User: The target is an IDEAL domain-containing protein from Pontibacillus: MYPSYLVTTAFKHEVDCFCTEIRHTNTIIFRKGDRITLTEECQFVEEIGWYTKILLNEMYTAYVVLEEIESLNKMGYLRSFIDIELEINYYEYKVNEALDNKDAHTFHCYVERLERLKEQCYPKAFSSERTD

The starting design is an 87-residue minibinder: MRREIERVKRFIRNQKEEIKEFKESLRVLQLRLEIVEESENPDQRLIAFLRRQIRKTKLKIRETGEMIERAKELLADLEEELRRAEQ

The predicted pose of the binder on its target:
Amino acid sequence: MYPSYLVTTAFKHEVDCFCTEIRHTNTIIFRKGDRITLTEECQFVEEIGWYTKILLNEMYTAYVVLEEIESLNKMGYLRSFIDIELEINYYEYKVNEALDNKDAHTFHCYVERLERLKEQCYPKAFSSERTD
Amino acid sequence: MRREIERVKRFIRNQKEEIKEFKESLRVLQLRLEIVEESENPDQRLIAFLRRQIRKTKLKIRETGEMIERAKELLADLEEELRRAEQ
Repeated sequence: MYPSYLVTTAFKHEVDCFCTEIRHTNTIIFRKGDRITLTEECQFVEEIGWYTKILLNEMYTAYVVLEEIESLNKMGYLRSFIDIELEINYYEYKVNEALDNKDAHTFHCYVERLERLKEQCYPKAFSSERTD
Repeated sequence: MRREIERVKRFIRNQKEEIKEFKESLRVLQLRLEIVEESENPDQRLIAFLRRQIRKTKLKIRETGEMIERAKELLADLEEELRRAEQ
């Protein structure tokens, strides 16, 4: 529902469960290809700051310091799906422009970039298919 | 020439597959919207979000279909050129 990120470089980070009134902190590995979805649910912890509830791979929930998510994104460990979609839109625009101009070289160049980006970010979209 | 024709064909196949995936996503979104709208206390923020996602998905299906049609035009031109070159 809210911003999603793709993990582009593996990292370890502390998460919290808040499953009781006593905070439990664990360190987990975020692997390349993992998806992190932020939610509206937040919890303030004195002397640390805001934790946000995240959904990991649409299955597991945990709480992570919101500022750390933003920092990881700036450092390039995460890539926003909003930015991925903007890049896809740009490549599709270039492909359409090449098609309109019958520019086969440019068409193939941006098709290759588009397919590579989609394979990196949505690998299921380019799994093998039977020939029609 | 044959390599370019195969690349265009592959692009068209890939885009057709994406349309199938978008259509499945659309079906799921519409079902979720129906469920939320029929609930006892409908969440209006969630309804608005689902409706926006439905509009985006419909637009993407249309745009992808238009790109397929343009690519078919290029394919037809390339296939005609190949036929002439092989005579």

Where do they meet?

Advisor: Mostly along the target's helices. Binder helix 1 lies against target F107, H108, V111, E115 and K118, while helix 2 runs past target E92, V95, L99 and K102 and also reaches M1 and E40. Every structure and binding outcome here is a computed prediction, not a measurement.

User: The first round is E18H/E21Q, in binder helix 1. How does it change binding?

Advisor: It erodes predicted binding. Binder E18 rests against target K118 and forms a salt bridge with it, while E21 only grazes target K124 and A125. Both mutations remove a negative charge near lysines, which may matter, but the variant has no reliable pose to check. The starting design remains the running best.

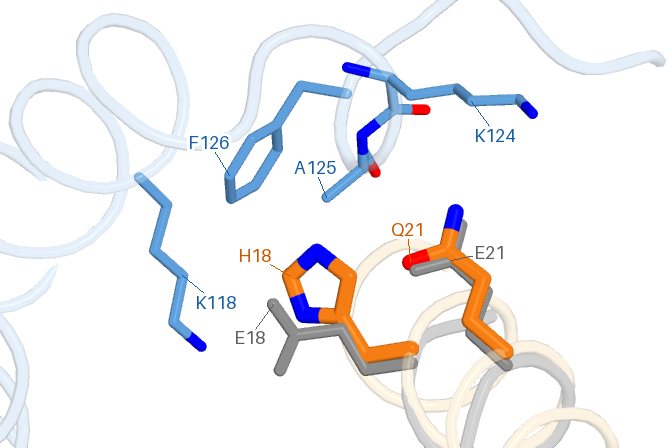
E18H/E21Q is overlaid near target K118, K124, A125 and F126, with old side chains gray, new ones orange and target residues blue. Throughout, dashed lines are the polar contacts of just the one model drawn; the description keeps to bonds found in a majority of the models.

User: Could R10K/E18Q give the binder a tighter hold?

Advisor: No, the predicted hold is looser, so the pair is dropped. In helix 1, binder R10 pairs with target E115, and E18 with target K118. Lysine keeps the first charge with less reach, and glutamine erases the second. The variant cannot be placed with confidence, and either mutation could be responsible.

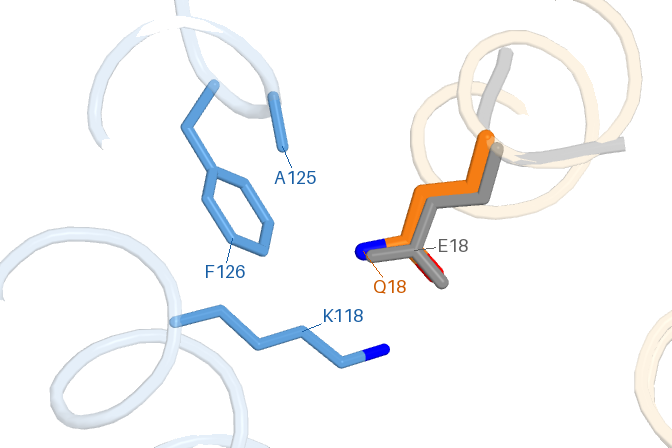
E18Q is overlaid beside target K118, A125 and F126.

User: Is L46M/A71E, in helix 2, an upgrade?

Advisor: No, a predicted downgrade, and the starting design stays. Binder L46 has no stable contact, and A71 just brushes target L99. A charged glutamate may sit badly beside that leucine, though without a trustworthy pose this is only an inference.

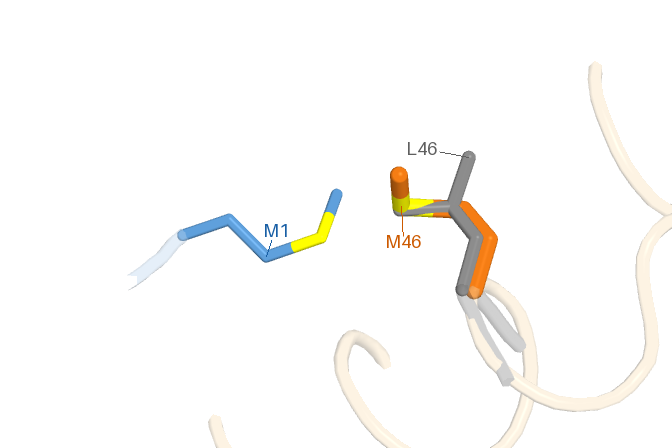
L46M is overlaid near target M1.

User: What does F49H/D77S do to binding?

Advisor: It boosts predicted binding and becomes the running best. In helix 2, binder F49 lies against target M1, whereas the more polar H49 meets target T37. S77 gives up the aspartate's salt bridge to target K102 but still touches it. The pose also shifts: binder R32 gains target M59 and L74 gains K102, while E4 and E18 lose packing against target H108 and K118. The new seating may explain the gain, but neither mutation can take sole credit.

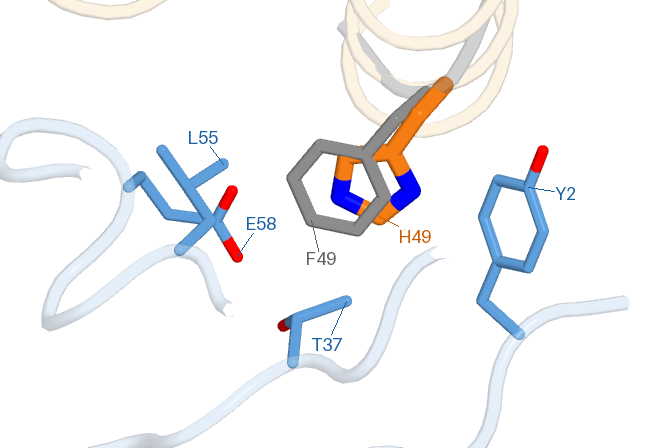
F49H is shown with target Y2, T37, L55 and E58.

User: Could A71G tighten the hold?

Advisor: No, the modelled hold is far looser, with no dependable pose, so A71 stays. This alanine only skims target L99, and that contact hardly explains so large a loss. Glycine may destabilize helix 2, and both it and the earlier glutamate give up a small nonpolar side chain beside the leucine.

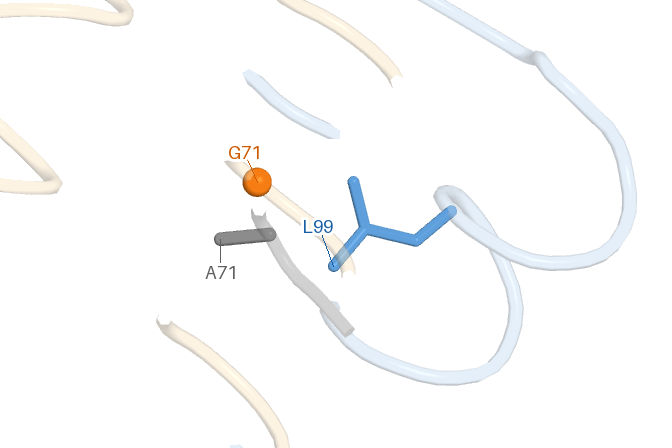
A71G is shown beside target L99.

User: Is E21D an upgrade?

Advisor: No, more of a sidegrade in the prediction, and it is not kept. Binder E21 makes glancing contact with target K124. The shorter aspartate keeps the charge and loses the contact, which apparently contributes little.

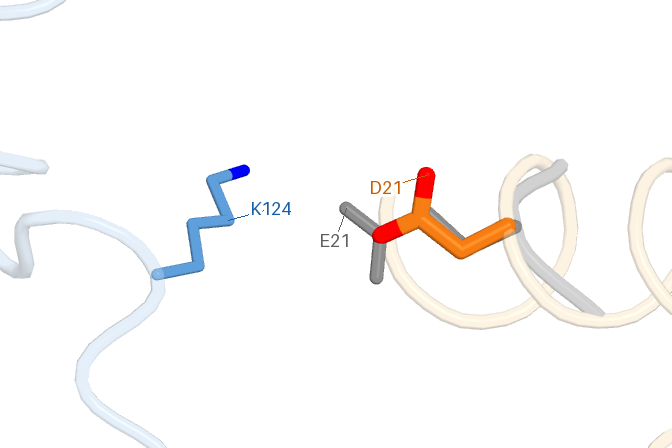
E21D is shown near target K124.

User: How does L29F/L74R affect binding?

Advisor: It sharply erodes predicted binding and is discarded. Binder L29, in helix 1, scarcely meets target E58, but L74, in helix 2, nestles against target L99, K102 and F107. Arginine would put a positive charge beside a lysine and a greasy patch. That is a plausible cause, but no convincing pose emerges and the bulkier F29 could contribute.

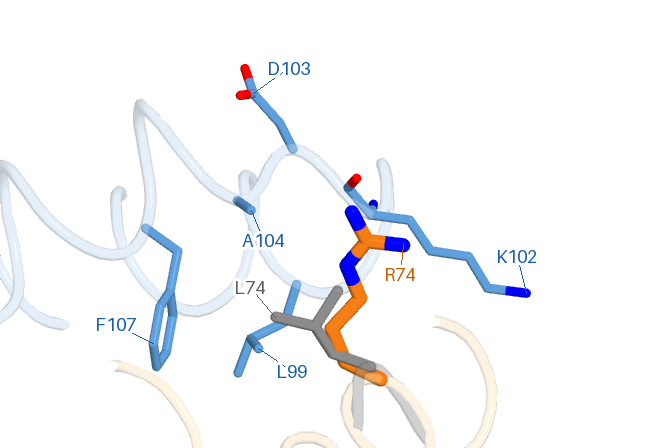
L74R is overlaid among target L99, K102, D103, A104 and F107.

User: Could L46Y/R52F give a tighter hold?

Advisor: Yes, a tighter predicted hold, making this the running best. Before the mutations, binder L46 leans on target L55 and R52 grazes target Y2. Neither new aromatic residue in helix 2 keeps a steady contact, and as the pose shifts, binder R32 leaves target M59. The contacts do not explain the gain.

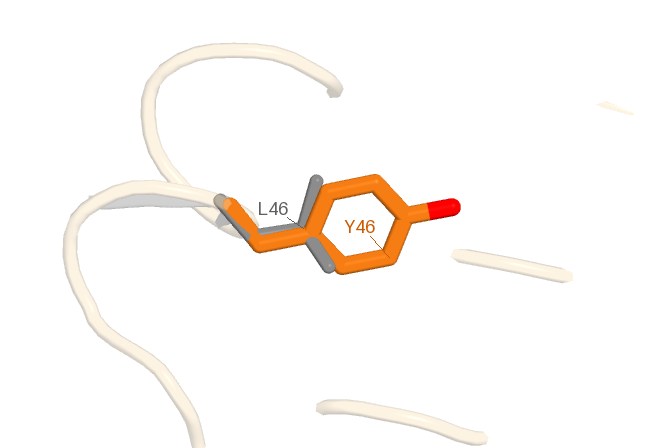
L46Y is shown with no target residue near enough to draw.

User: Is E21F an upgrade?

Advisor: No, a predicted downgrade, so E21 stays. Neither side chain has a lasting target contact in this pose, leaving the cause unclear. Since aspartate is tolerated, this spot on helix 1 may simply prefer a polar residue to an exposed ring.

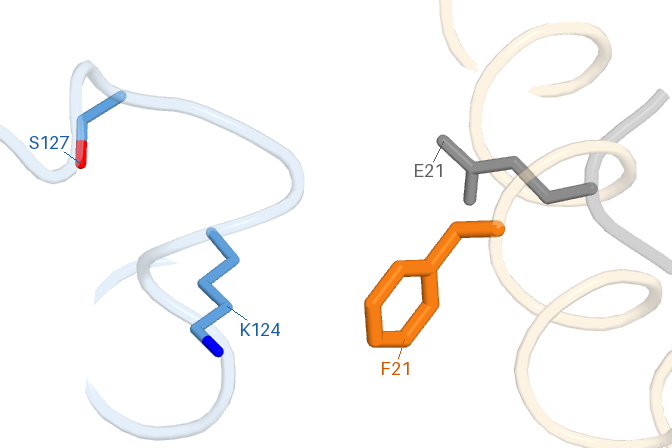
E21F is shown near target K124 and S127.

User: What is the effect of K60N/M67G?

Advisor: Predicted binding falls steeply, and the running best is unchanged. Binder K60 forms a salt bridge with target E92, and M67 lightly touches target V95, N96 and L99. The pair removes a charge and a nonpolar side chain, and puts a flexible glycine in helix 2. With no credible pose, these effects cannot be separated.

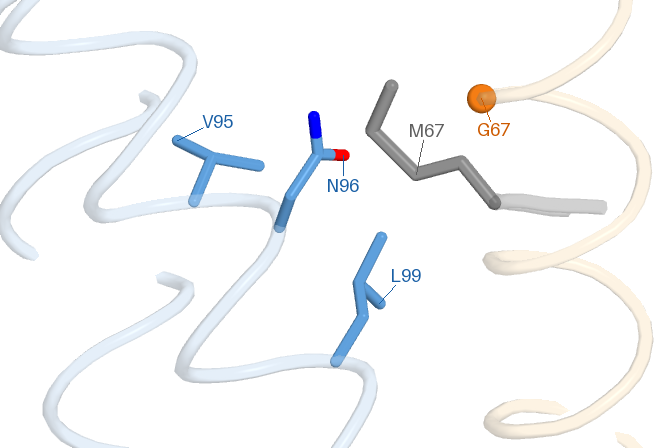
M67G is shown with target V95, N96 and L99.

User: Could R7P strengthen the hold?

Advisor: No, the predicted hold stays similar, and R7 is retained. Binder R7 rests on target H108, and so does proline. Proline usually disrupts helices, but may be tolerated this close to the start of helix 1.

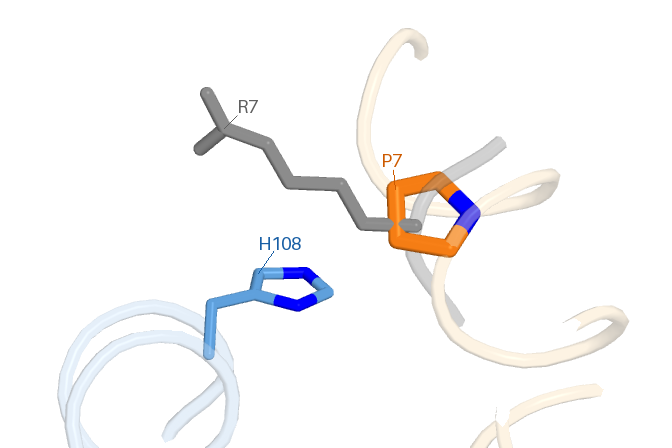
R7P is shown beside target H108.

User: Is L74Y an upgrade?

Advisor: Yes, a large predicted upgrade, and the new running best. Binder L74 contacts target L99, K102 and F107; tyrosine keeps L99 and K102 but lets go of F107. Elsewhere, binder F11 gains target V95 and H49 gains Y2, while R70 loses its hydrogen bond to target N96. A broad, uncharged ring can cover both the leucine and the lysine's hydrocarbon stem without the repulsion arginine might bring, and it may seat the whole binder better.

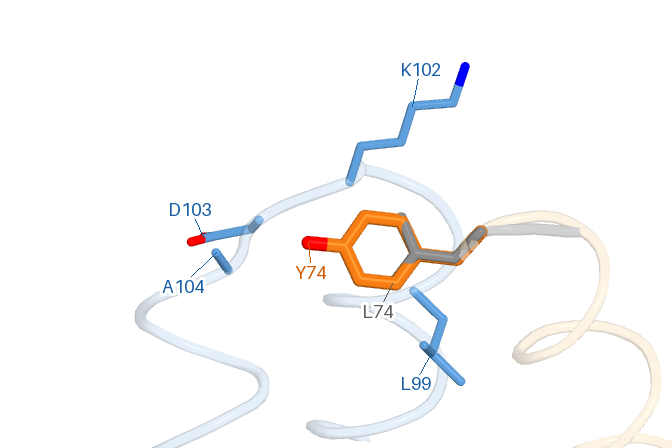
L74Y is shown with target L99, K102, D103 and A104.

User: How does R3E/E18L change binding?

Advisor: It boosts predicted binding, and both mutations carry forward. Binder position 3 has no steady contact before or after. L18 gives up the salt bridge to target K118 but packs against K118, Y122, A125 and F126. Binder N14 also gains packing on target E115 and F126 and a hydrogen bond to R130, while K60 loses its bridge to target E92.

Leucine is the likelier contributor, though it is not tried alone. Nonpolar packing seems able to repay the lost charge pair, which the polar histidine and glutamine may be unable to do.

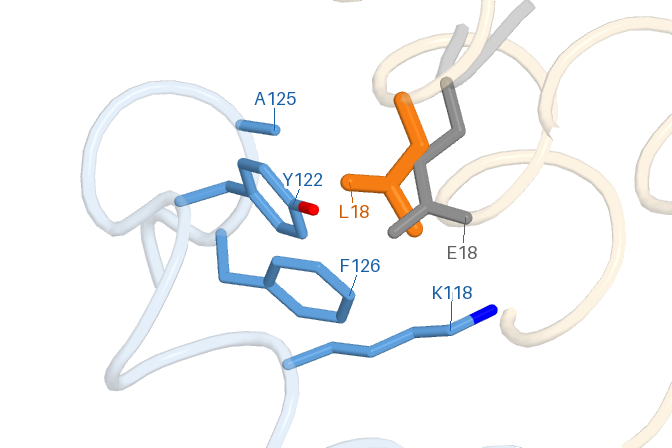
E18L is shown with target K118, Y122, A125 and F126.

User: Could R13Y/F22Y give a tighter hold?

Advisor: No, the modelled hold is about the same, so neither is adopted. In helix 1, binder R13 forms a salt bridge with target D132 that tyrosine does not replace, while either ring at 22 lies against target Y122. Binder N14 loses its hydrogen bond to target R130, and M67 loses target L114. These contacts seem individually dispensable.

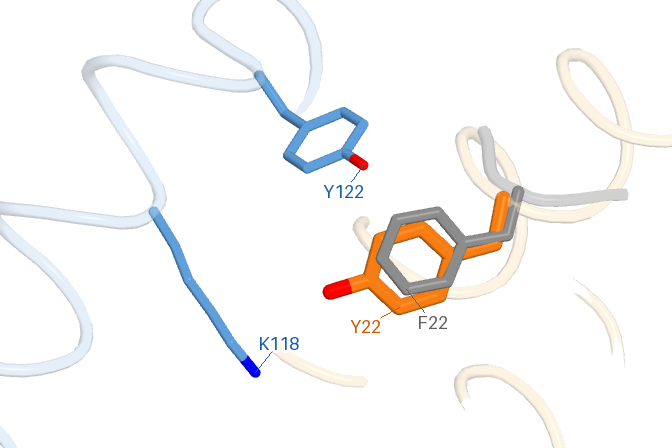
F22Y is shown beside target K118 and Y122.

User: Is V8S/S77D an upgrade?

Advisor: No, a predicted sidegrade, and the running best stands. Serine at binder position 8 only brushes target F107, where valine packs against it, while D77 restores the salt bridge to target K102. Binder Y74 picks up target F107 and F11 picks up E115, but E17 loses target A125. The gains and losses may cancel.

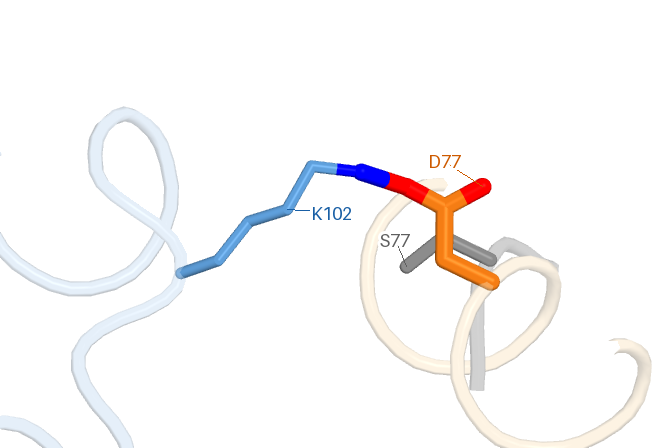
S77D is shown beside target K102.

User: What does K60R do to binding?

Advisor: It leaves predicted binding essentially as is, and is not kept. Binder K60 hydrogen-bonds to target Y122 but sits near the like-charged target R35. Arginine instead forms a salt bridge with target E85, while binder N14 loses its hydrogen bond to target R130. The new charge pair brings no clear net benefit.

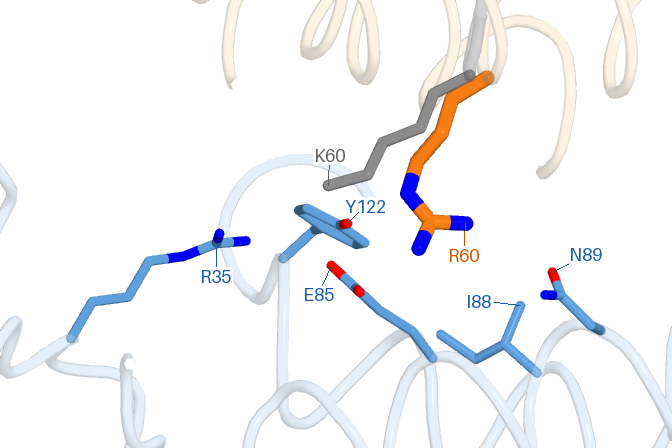
K60R is shown with target R35, E85, I88, N89 and Y122.

User: Which design is best overall?

Advisor: The one carrying R3E/E18L/L46Y/F49H/R52F/L74Y/D77S, with a confidently modelled interface and far better predicted binding than the start: MREEIERVKRFIRNQKELIKEFKESLRVLQLRLEIVEESENPDQRYIAHLRFQIRKTKLKIRETGEMIERAKEYLASLEEELRRAEQ

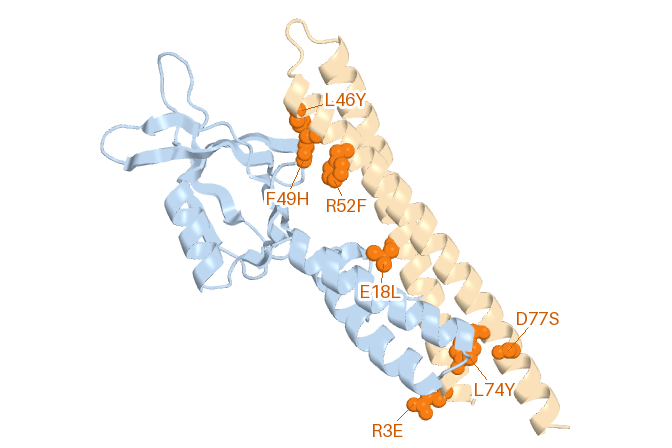
The final complex shows the target in pale blue and the binder in pale orange, with side chains that differ from the start as orange spheres.

User: What does this target want from a binder?

Advisor: The predictions favor nonpolar cover on two helical patches. At target V95, L99, F107 and V111, that means an aromatic F11, a long nonpolar M67, a small A71 and, most clearly, Y74, which spans L99 and K102. At target K118, Y122, A125 and F126, they favor leucine at binder position 18, with a ring at 22 alongside.

Polar contacts surround these patches: binder N14 with target E115 and R130, R70 with D100, and R45 with E40. In the final model, binder Y46, H49 and F52 also reach target L55, Y2 and M1, though their separate value is unknown. Swapping salt bridges at binder positions 13, 60 and 77 makes little predicted difference in the variants tried.

The predictions argue against glycine at 71 and phenylalanine at 21. Less certainly, since these come in pairs, they also discourage glycine at 67, glutamate at 71, arginine at 74, and histidine or glutamine at 18.